# Side-chain changes in a minibinder for 7-carboxy-7-deazaguanine synthase

The target was a bacterial 7-carboxy-7-deazaguanine synthase.

Target sequence: MLKVVEIFYSIQGEGTQVGVPSIFIRLHGCNLSCSFCDEELHKGAYEELSFEAVLERIQTYLSMNVIITGGEPTLYDLRDFIAFLQGHGYFVAVETNGFRFSHIANANWITYSPKEWNHIAQEGFHEVKFVVGKNAPLEKILEFKSDKPIFIQPQNESDKPNFENVAFCVEFVKKYPRFILSVQLHKFLGVE

Starting binder: MDFADFLKDPANRERYERLFQELEEIIAALAKGSPEEREEAKAQLRRNVRQFSQFYQEWLRAQQ

Predicted starting complex, target first:
């Protein structure tokens, strides 16, 4: 059984798959304090759904790309659920703050968004995303090395871009070209 | 090979710089354009980010 906050069909606005239509499955709960998180839905109402119930809901959508997000999906051991979806032909991506990579190790794609700067994982992911606002620890970001995609994402408002942060991040990636700009397409287009 | 290494190839760098310059123009139009210019820029952004995604996929395949 999965604790599902919402299932919706939209465009991936971030990362390597930006612009790709995807099915989003948001799971309940997070290992971090809610004061750190912009997404409040993971604390709210949820349904307990079987794997089959989730499948029935998502089969009507035209995409075979699934993005498991939340809160923090790795609170749960998702390996059986990921394998279940993969067995039905889905490409399964997971967005995580890095709490427990082993719980999603069989995912097709793992986006790691570090939230705790004293320990940044060096493996277990396919891409990294640093959210950069006024207080971002730039020296820690600059010290991070990987041959995986490393995204710099401007910290935006909940429903619109913060153009000051966007401009800063544009200049940052121009200066340090091993980093890649993530624009959060959905914030610019006004979509979910 | 990291992304900066991928861009050492002049063909890759030229493609990336063209996409990035286009993105900067789109961002400027979204920030400061007329309502009509902003709507056009949204359509341009959708196309531009898909081209970036394809470019990143080429990089990832080159690492195999």
């Amino acid at each position: 059984m999965l604790k599902v906050v919402e299932i919706f069909y939209s465009i991936q606005g971030e990362g390597t798959q930006v612009g790709v239509p995807s099915i989003f499955i948001r799971l309940h709960g997070c290992n971090l304090s809610c004061s750190f998180c912009d997404e409040e839905l993971h604390k709210g109402a949820y349904e307990e759904l079987s794997f089959e119930a989730v499948l029935e809901r998502i089969q009507t959508y035209l995409s075979m790309n699934v993005i498991i997000t939340g809160g923090e999906p790795t609170l749960y051991d998702l390996r059986d659920f990921i394998a279940f979806l993969q067995g039905h032909g889905y490409f399964v991506a997971v967005e995580t703050n890095g709490f427990r990579f082993s719980h999603i190790a069989n995912a097709n794609w793992i986006t790691y968004s570090p939230k705790e700067w004293n320990h940044i994982a060096q493996e277990g992911f396919h891409e990294v995303k640093f959210v950069v606002g006024k207080n971002a620890p730039l020296e820690k970001i600059l010290e991070f090395k990987s041959d995986k995609p490393i995204f710099i994402q401007p910290q935006n408002e909940s429903d619109k871009p913060n153009f000051e942060n966007v401009a800063f991040c544009v200049e940052f990636v121009k200066k340090y070209p091993r980093f890649i700009l993530s624009v959060q397409l959905h914030k610019f287009l006004g979509v979910e | 090979m990291d992304f900066a290494d991928f861009l050492k190839d002049p063909a890759n760098r030229e493609r990336y710089e063209r996409l990035f310059q286009e993105l900067e123009e789109i961002i400027a139009a979204l920030a400061k354009g007329s309502p009509e210019e902003r709507e056009e820029a949204k359509a341009q952004l959708r196309r531009n980010v898909r081209q970036f995604s394809q470019f990143y996929q080429e990089w990832l395949r080159a690492q195999q």

Every structure here was predicted, and every binding outcome was inferred from those predictions rather than measured.

Candidate 1. The change V49->F enlarged a binder valine that rested against the target's V18 and L185. Per the model, it probably lowered affinity sharply, and the starting binder remained the parent. The ring kept both neighbors and reached target V183, but may have been too bulky for a space that suited valine.

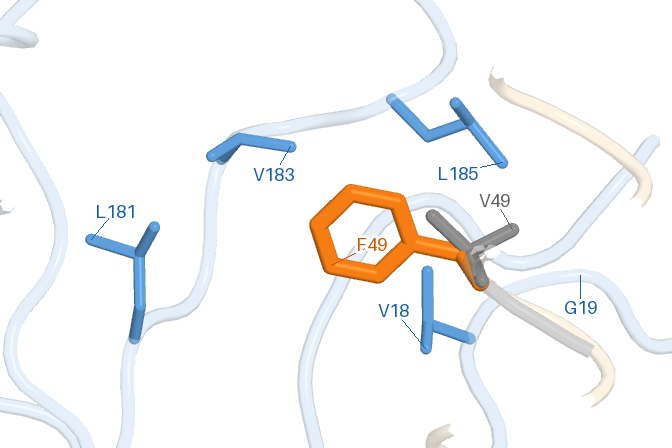
V49->F beside target V18, V183 and L185, with the old side chain gray, the new one orange and target residues blue. Here and below, any dashes link polar atoms that lie close in one sampled model; the text goes by what most predictions agree on, which may be fewer bonds.

Candidate 2. Q57->K replaced a glutamine that only grazed target T16 and Q17. The short version: likely no real change in binding, so the parent stayed. The lysine hydrogen-bonded to Q17, but such a peripheral bond may gain little over bonding to water.

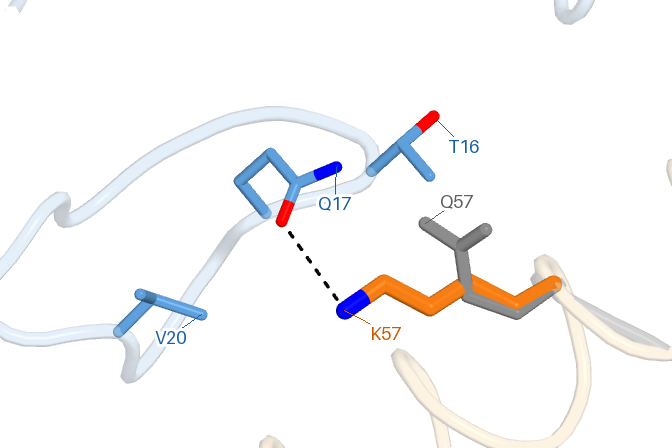
Q57->K with target T16, Q17 and V20.

Candidate 3. F3->S, K42->R and L45->F altered residues touching, respectively, target R178 and I180, L189, and L185 and F188. Once these were in the sequence, predicted affinity was much lower. The model could not place the binder reliably, leaving no contacts to explain the loss.

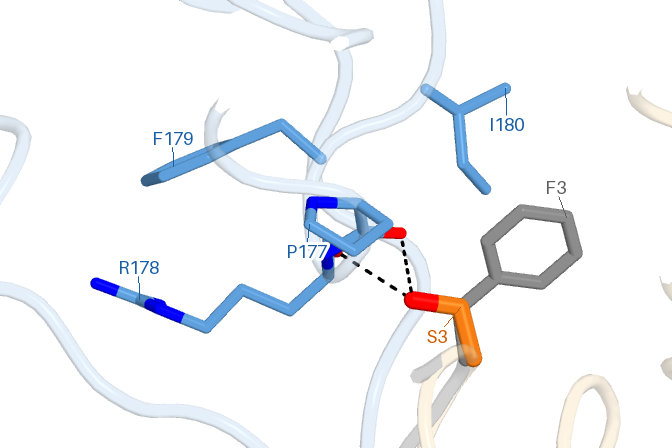
F3->S with target P177, R178 and I180.

Candidate 4. This combined F20->M, E39->K, W59->Q and L60->I. F20 lay against target V170, V173 and K174, W59 against P149, and L60 against W109 and P149; E39 had no lasting partner. Per the model, affinity probably fell steeply. No dependable complex emerged, though removing aromatic rings plausibly cost nonpolar contact.

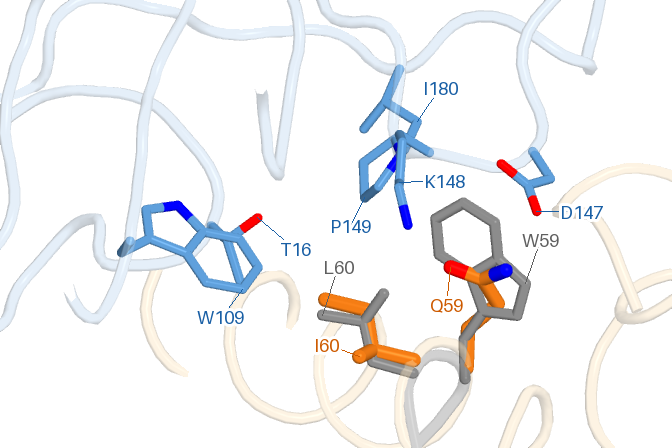
L60->I and W59->Q with target W109, D147 and P149.

Candidate 5. The changes were E24->K, I27->S, K42->R and Y56->F. E24 formed a salt bridge with target K174, I27 met F163 and V166, K42 met L189, and Y56 met T16, F151 and I180. The short version: likely much worse binding. The binder's placement was uncertain, so charge reversal beside K174 and a polar serine facing nonpolar residues were only suspects.

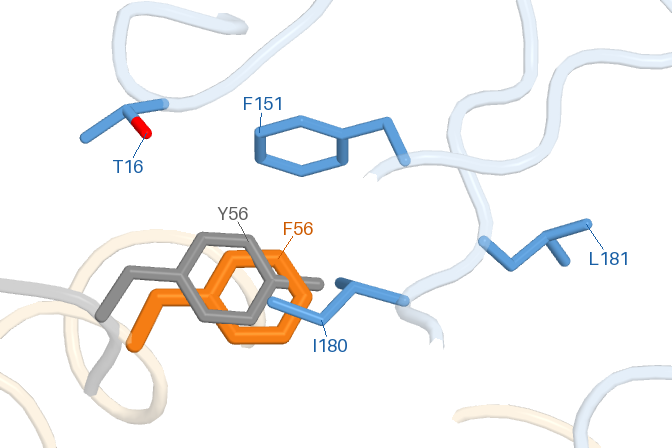
Y56->F with target T16, F151 and I180.

Candidate 6. D2->N, E24->Y, Q57->L and W59->Y came together. D2 skimmed target S146, D147 and R178, E24 paired with K174, Q57 brushed T16 and Q17, and W59 covered P149. With these in place, expected affinity was far lower. No trustworthy structure resulted, although tyrosine could not have preserved the salt bridge.

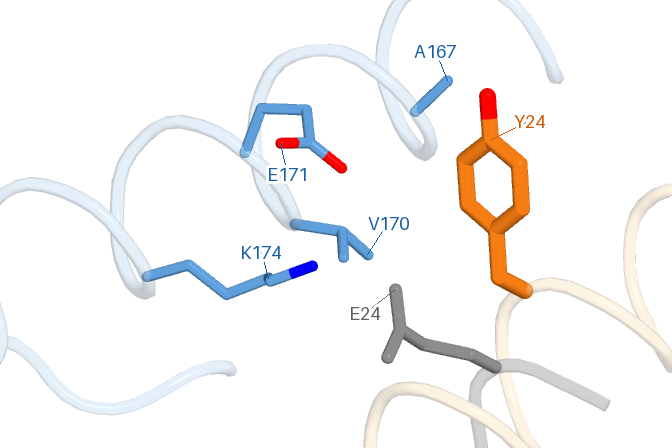
E24->Y with target V170, E171 and K174.

Candidate 7. W59->Y alone exchanged the ring lying over target P149. Per the model, it probably boosted affinity, and this candidate became the parent. Tyrosine kept the proline contact and added a hydrogen bond to the backbone of target D147, which likely explained the gain. The result suggested that candidate 6 had suffered from its other changes.

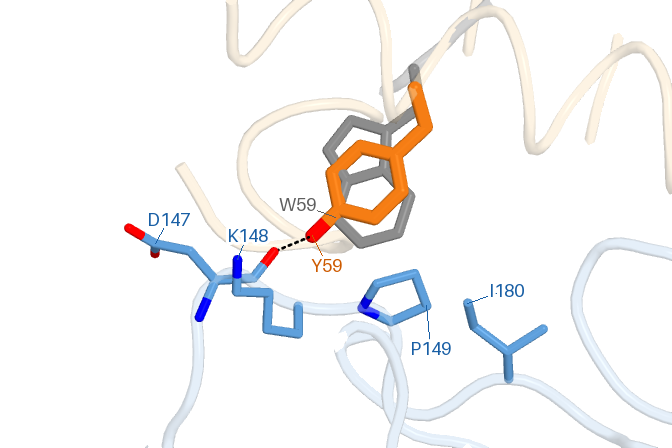
W59->Y with target D147, K148 and P149.

Candidate 8. This carried M1->Q, F20->Y, A31->Y and R46->D. The backbone of M1 hydrogen-bonded to target D147, F20 sat among V170, V173, K174 and L181, A31 touched F163, and R46 touched L189. The short version: likely far weaker binding. Without a credible modelled complex, the cause stayed unresolved.

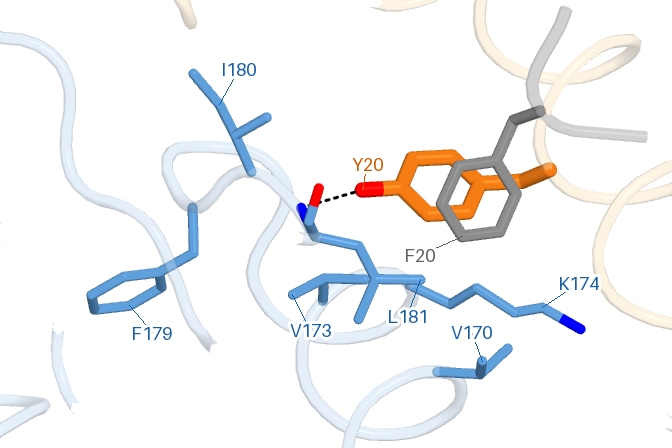
F20->Y with target V170, V173, K174 and L181.

Candidate 9. F20->W, L23->F, I27->R and L60->M all altered nonpolar contacts: F20 around target V170, L23 at V183, I27 at F163 and V166, and L60 at W109 and P149. Once they were made, predicted affinity dropped greatly. The model found no convincing arrangement; crowding or a buried arginine charge could have been responsible.

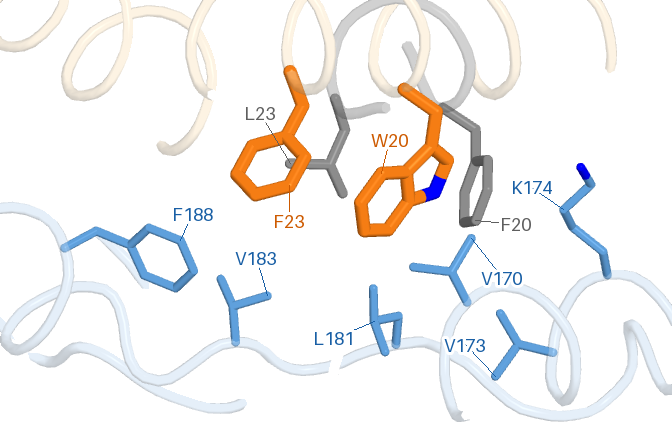
F20->W and L23->F with target V170, V173, L181 and V183.

Candidate 10. The changes were F3->H, A4->V, L45->F and Q57->H. F3 met target R178 and I180, A4 met P177 and R178, L45 met L185 and F188, and Q57 grazed T16. Per the model, affinity probably declined severely. H3 hydrogen-bonded to the target's P177 backbone but left R178, V4 kept its partners, and H57 had none. F45 reached target V183 while binder L23 lost it, suggesting that the ring displaced a neighbor.

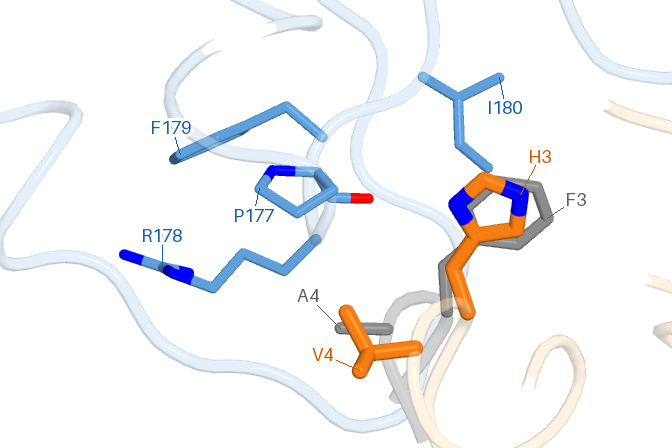
F3->H and A4->V with target P177, R178 and I180.

Candidate 11. F3->Y, E14->A and A31->E altered the ring against target R178 and I180, a residue away from the interface, and the alanine beside F163. The short version: likely much poorer binding. Y3 retained only I180, while E31 still met F163. Binder Y56 gained target P149, but binder L23, R46 and S53 lost their links to V183, L189 and T16. These scattered losses may have mattered, but could not be traced to one change.

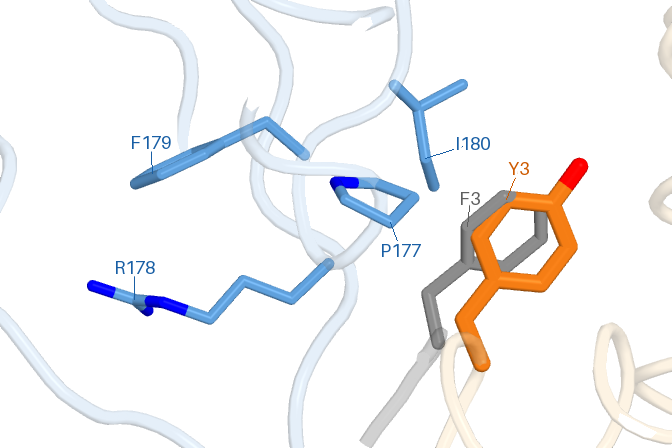
F3->Y with target P177, R178 and I180.

Candidate 12. A4->V, K42->N and L60->F replaced residues touching, respectively, target P177 and R178, L189, and W109 and P149. Once they were in, computed affinity was far lower. V4 lost P177, N42 lost contact altogether, and F60 traded W109 for T16 and F151. The whole binder shifted, gaining some contacts and losing others, perhaps to accommodate the larger side chains.

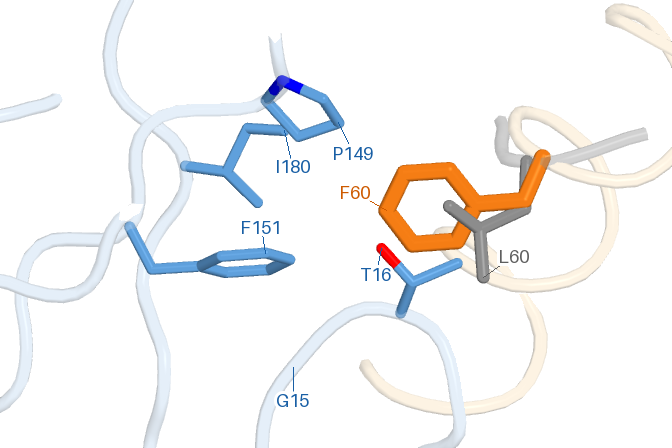
L60->F with target T16, P149 and F151, the old binder laid onto the new pose.

Candidate 13. This joined F3->L, I27->F, K42->F and L45->M. F3 bordered target R178 and I180, I27 bordered F163 and V166, K42 bordered L189, and L45 bordered L185 and F188. Per the model, affinity probably fell a long way. Although every replacement was hydrophobic, no reliable complex formed to show why.

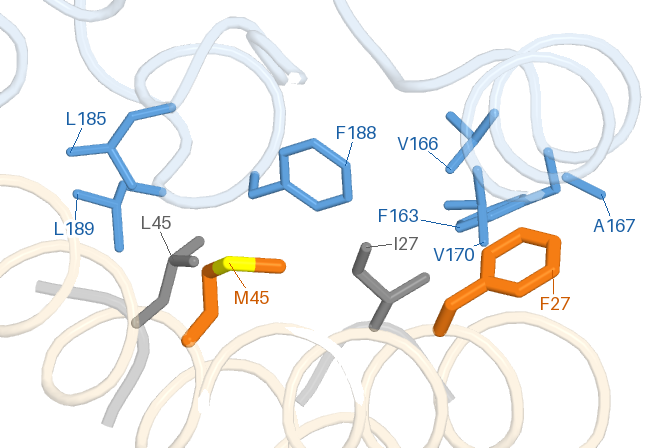
I27->F and L45->M with target F163, V166, L185 and F188.

Candidate 14. The changes were A31->E, F55->L and Y56->T. A31 touched target F163, F55 had no persistent partner, and Y56 lay against T16, F151 and I180. The short version: likely better binding, and this candidate became the parent. E31 kept F163, L55 stayed clear of the target, and T56 met T16 and P149; binder F20 lost target L181. The smaller threonine may have let its helix settle more comfortably, but no change was tested alone.

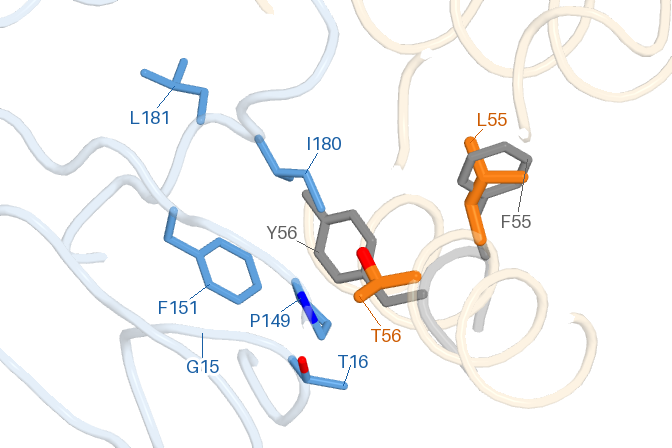
Y56->T and F55->L with target T16, P149, F151 and I180.

Candidate 15. This carried D2->Y, E31->Y, R46->V and Q57->Y. D2 rested on target R178 and E31 on F163, while R46 grazed I11 and L185, and Q57 grazed T16. With these in the sequence, predicted affinity was lower. Y2 moved to target S146 and D147, Y31 kept F163, V46 met L185 and L189, and Y57 met T16. The added contact did not explain the decline, though losing an acid beside R178 might have contributed.

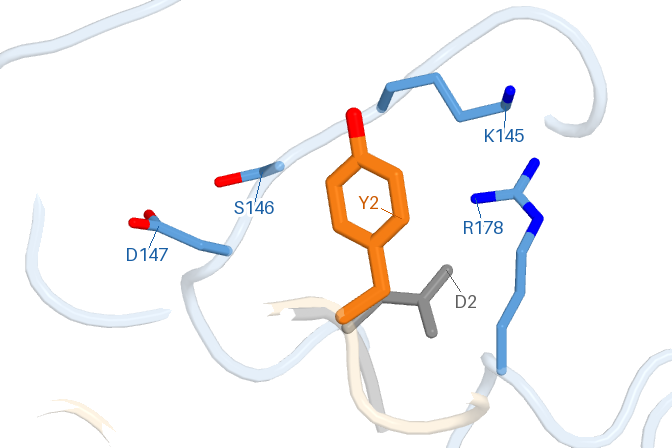
D2->Y with target S146, D147 and R178.

Candidate 16. A4->T, L7->D, E31->F and R50->K were combined. A4 touched target P177 and R178, L7 skimmed P177, E31 met F163, and R50 hydrogen-bonded to the G19 backbone. Per the model, affinity probably dropped heavily. The binding geometry was too uncertain to read, although aspartate in place of a helical leucine could have unsettled the fold.

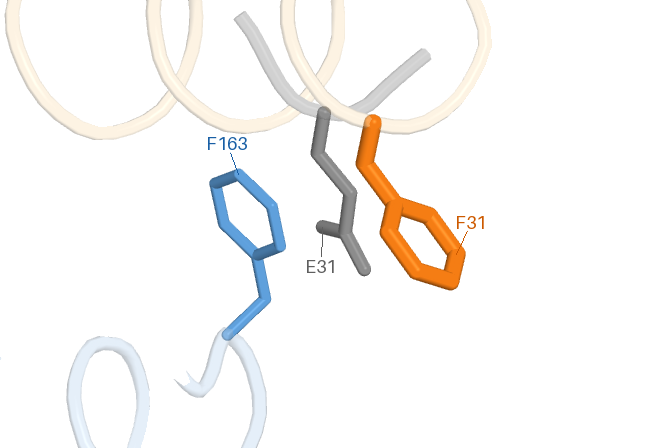
E31->F with target F163.

Candidate 17. The changes were L23->W, S53->K and L60->Q. L23 brushed target L181, S53 hydrogen-bonded to the T16 backbone, and L60 met W109 and P149. The short version: likely far worse binding. W23 spread across target V166, V170, L181 and V183, while binder I27 exchanged V166 for F188. K53 gave up the hydrogen bond and leaned on target V18, and Q60 put a polar amide against the old leucine's partners. These costs may have outweighed the tryptophan's extra contact.

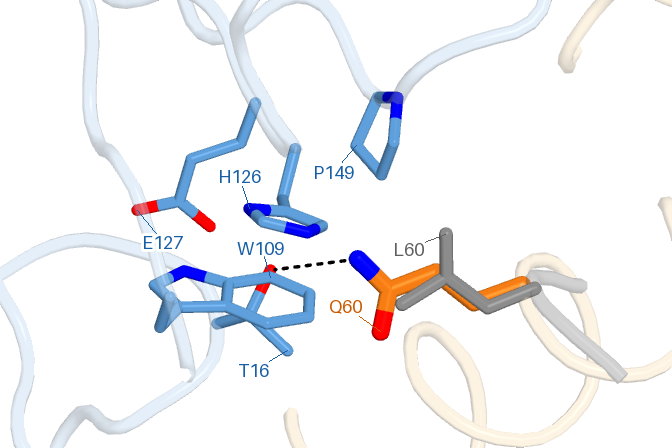
L60->Q with target T16, W109 and P149.

Candidate 18. This brought together F3->Y, I27->F, R46->F and L60->I. F3 touched target R178 and I180, I27 touched F163 and V166, R46 grazed I11 and L185, and L60 touched W109 and P149. Once these were in, predicted affinity was higher, and the candidate replaced the parent. Y3 kept its partners, F46 rested on target L185, and I60 added T16. F27 left F163 but reached across V166, V170, L181, V183 and F188, plausibly filling a hydrophobic hollow. Credit remained shared, and F3->Y, I27->F and L60->I had each appeared in a poorer candidate, so context evidently mattered.

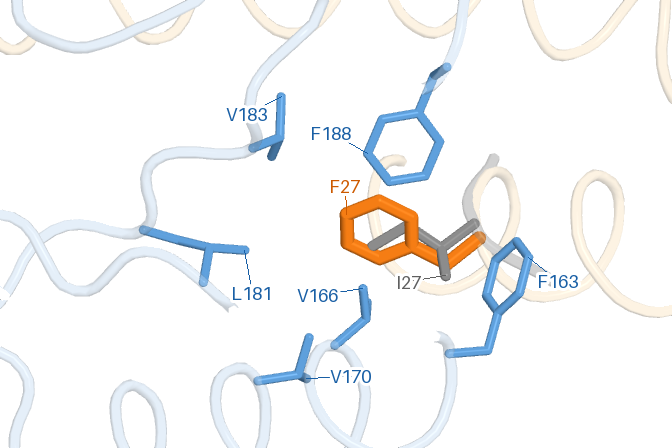
I27->F with target V166, V170, L181, V183 and F188.

Candidate 18 was the best design overall, with a confidently modelled interface and far better predicted binding than the start. It carried F3->Y, I27->F, A31->E, R46->F, F55->L, Y56->T, W59->Y and L60->I.

Final binder: MDYADFLKDPANRERYERLFQELEEIFAALEKGSPEEREEAKAQLFRNVRQFSQLTQEYIRAQQ

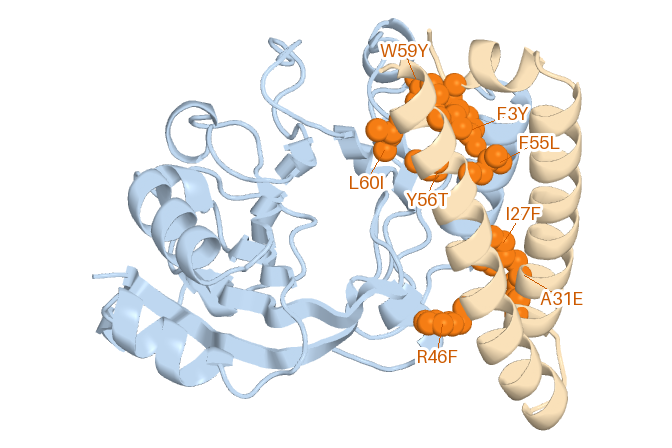
The final complex, with the target pale blue, the binder pale orange and side chains differing from the start as orange spheres.

The predictions favored a nonpolar center fitted to the target's shape. Binder F20 and F27 covered the surface around target V170, while L30, L45, F46 and a compact V49 lined the stretch formed by target F163, F188, L185 and V18. Toward the other end, the favored binder set an aromatic ring at position 3 against target R178 and I180, a small T56 against T16 and P149, and an aliphatic residue at 60 against W109.

The favored polar contacts were binder E24's salt bridge with target K174, S53's hydrogen bond to the T16 backbone, and those of Y59 and Q63 to the D147 backbone. Of all the retained changes, only W59->Y showed its predicted benefit in isolation. The predictions argued most directly against phenylalanine at binder position 49. More tentatively, because the changes came in groups, they disfavored rings at 23, 45 and 60, polar residues at 27 and 60, and replacing F20, E24, K42 or S53.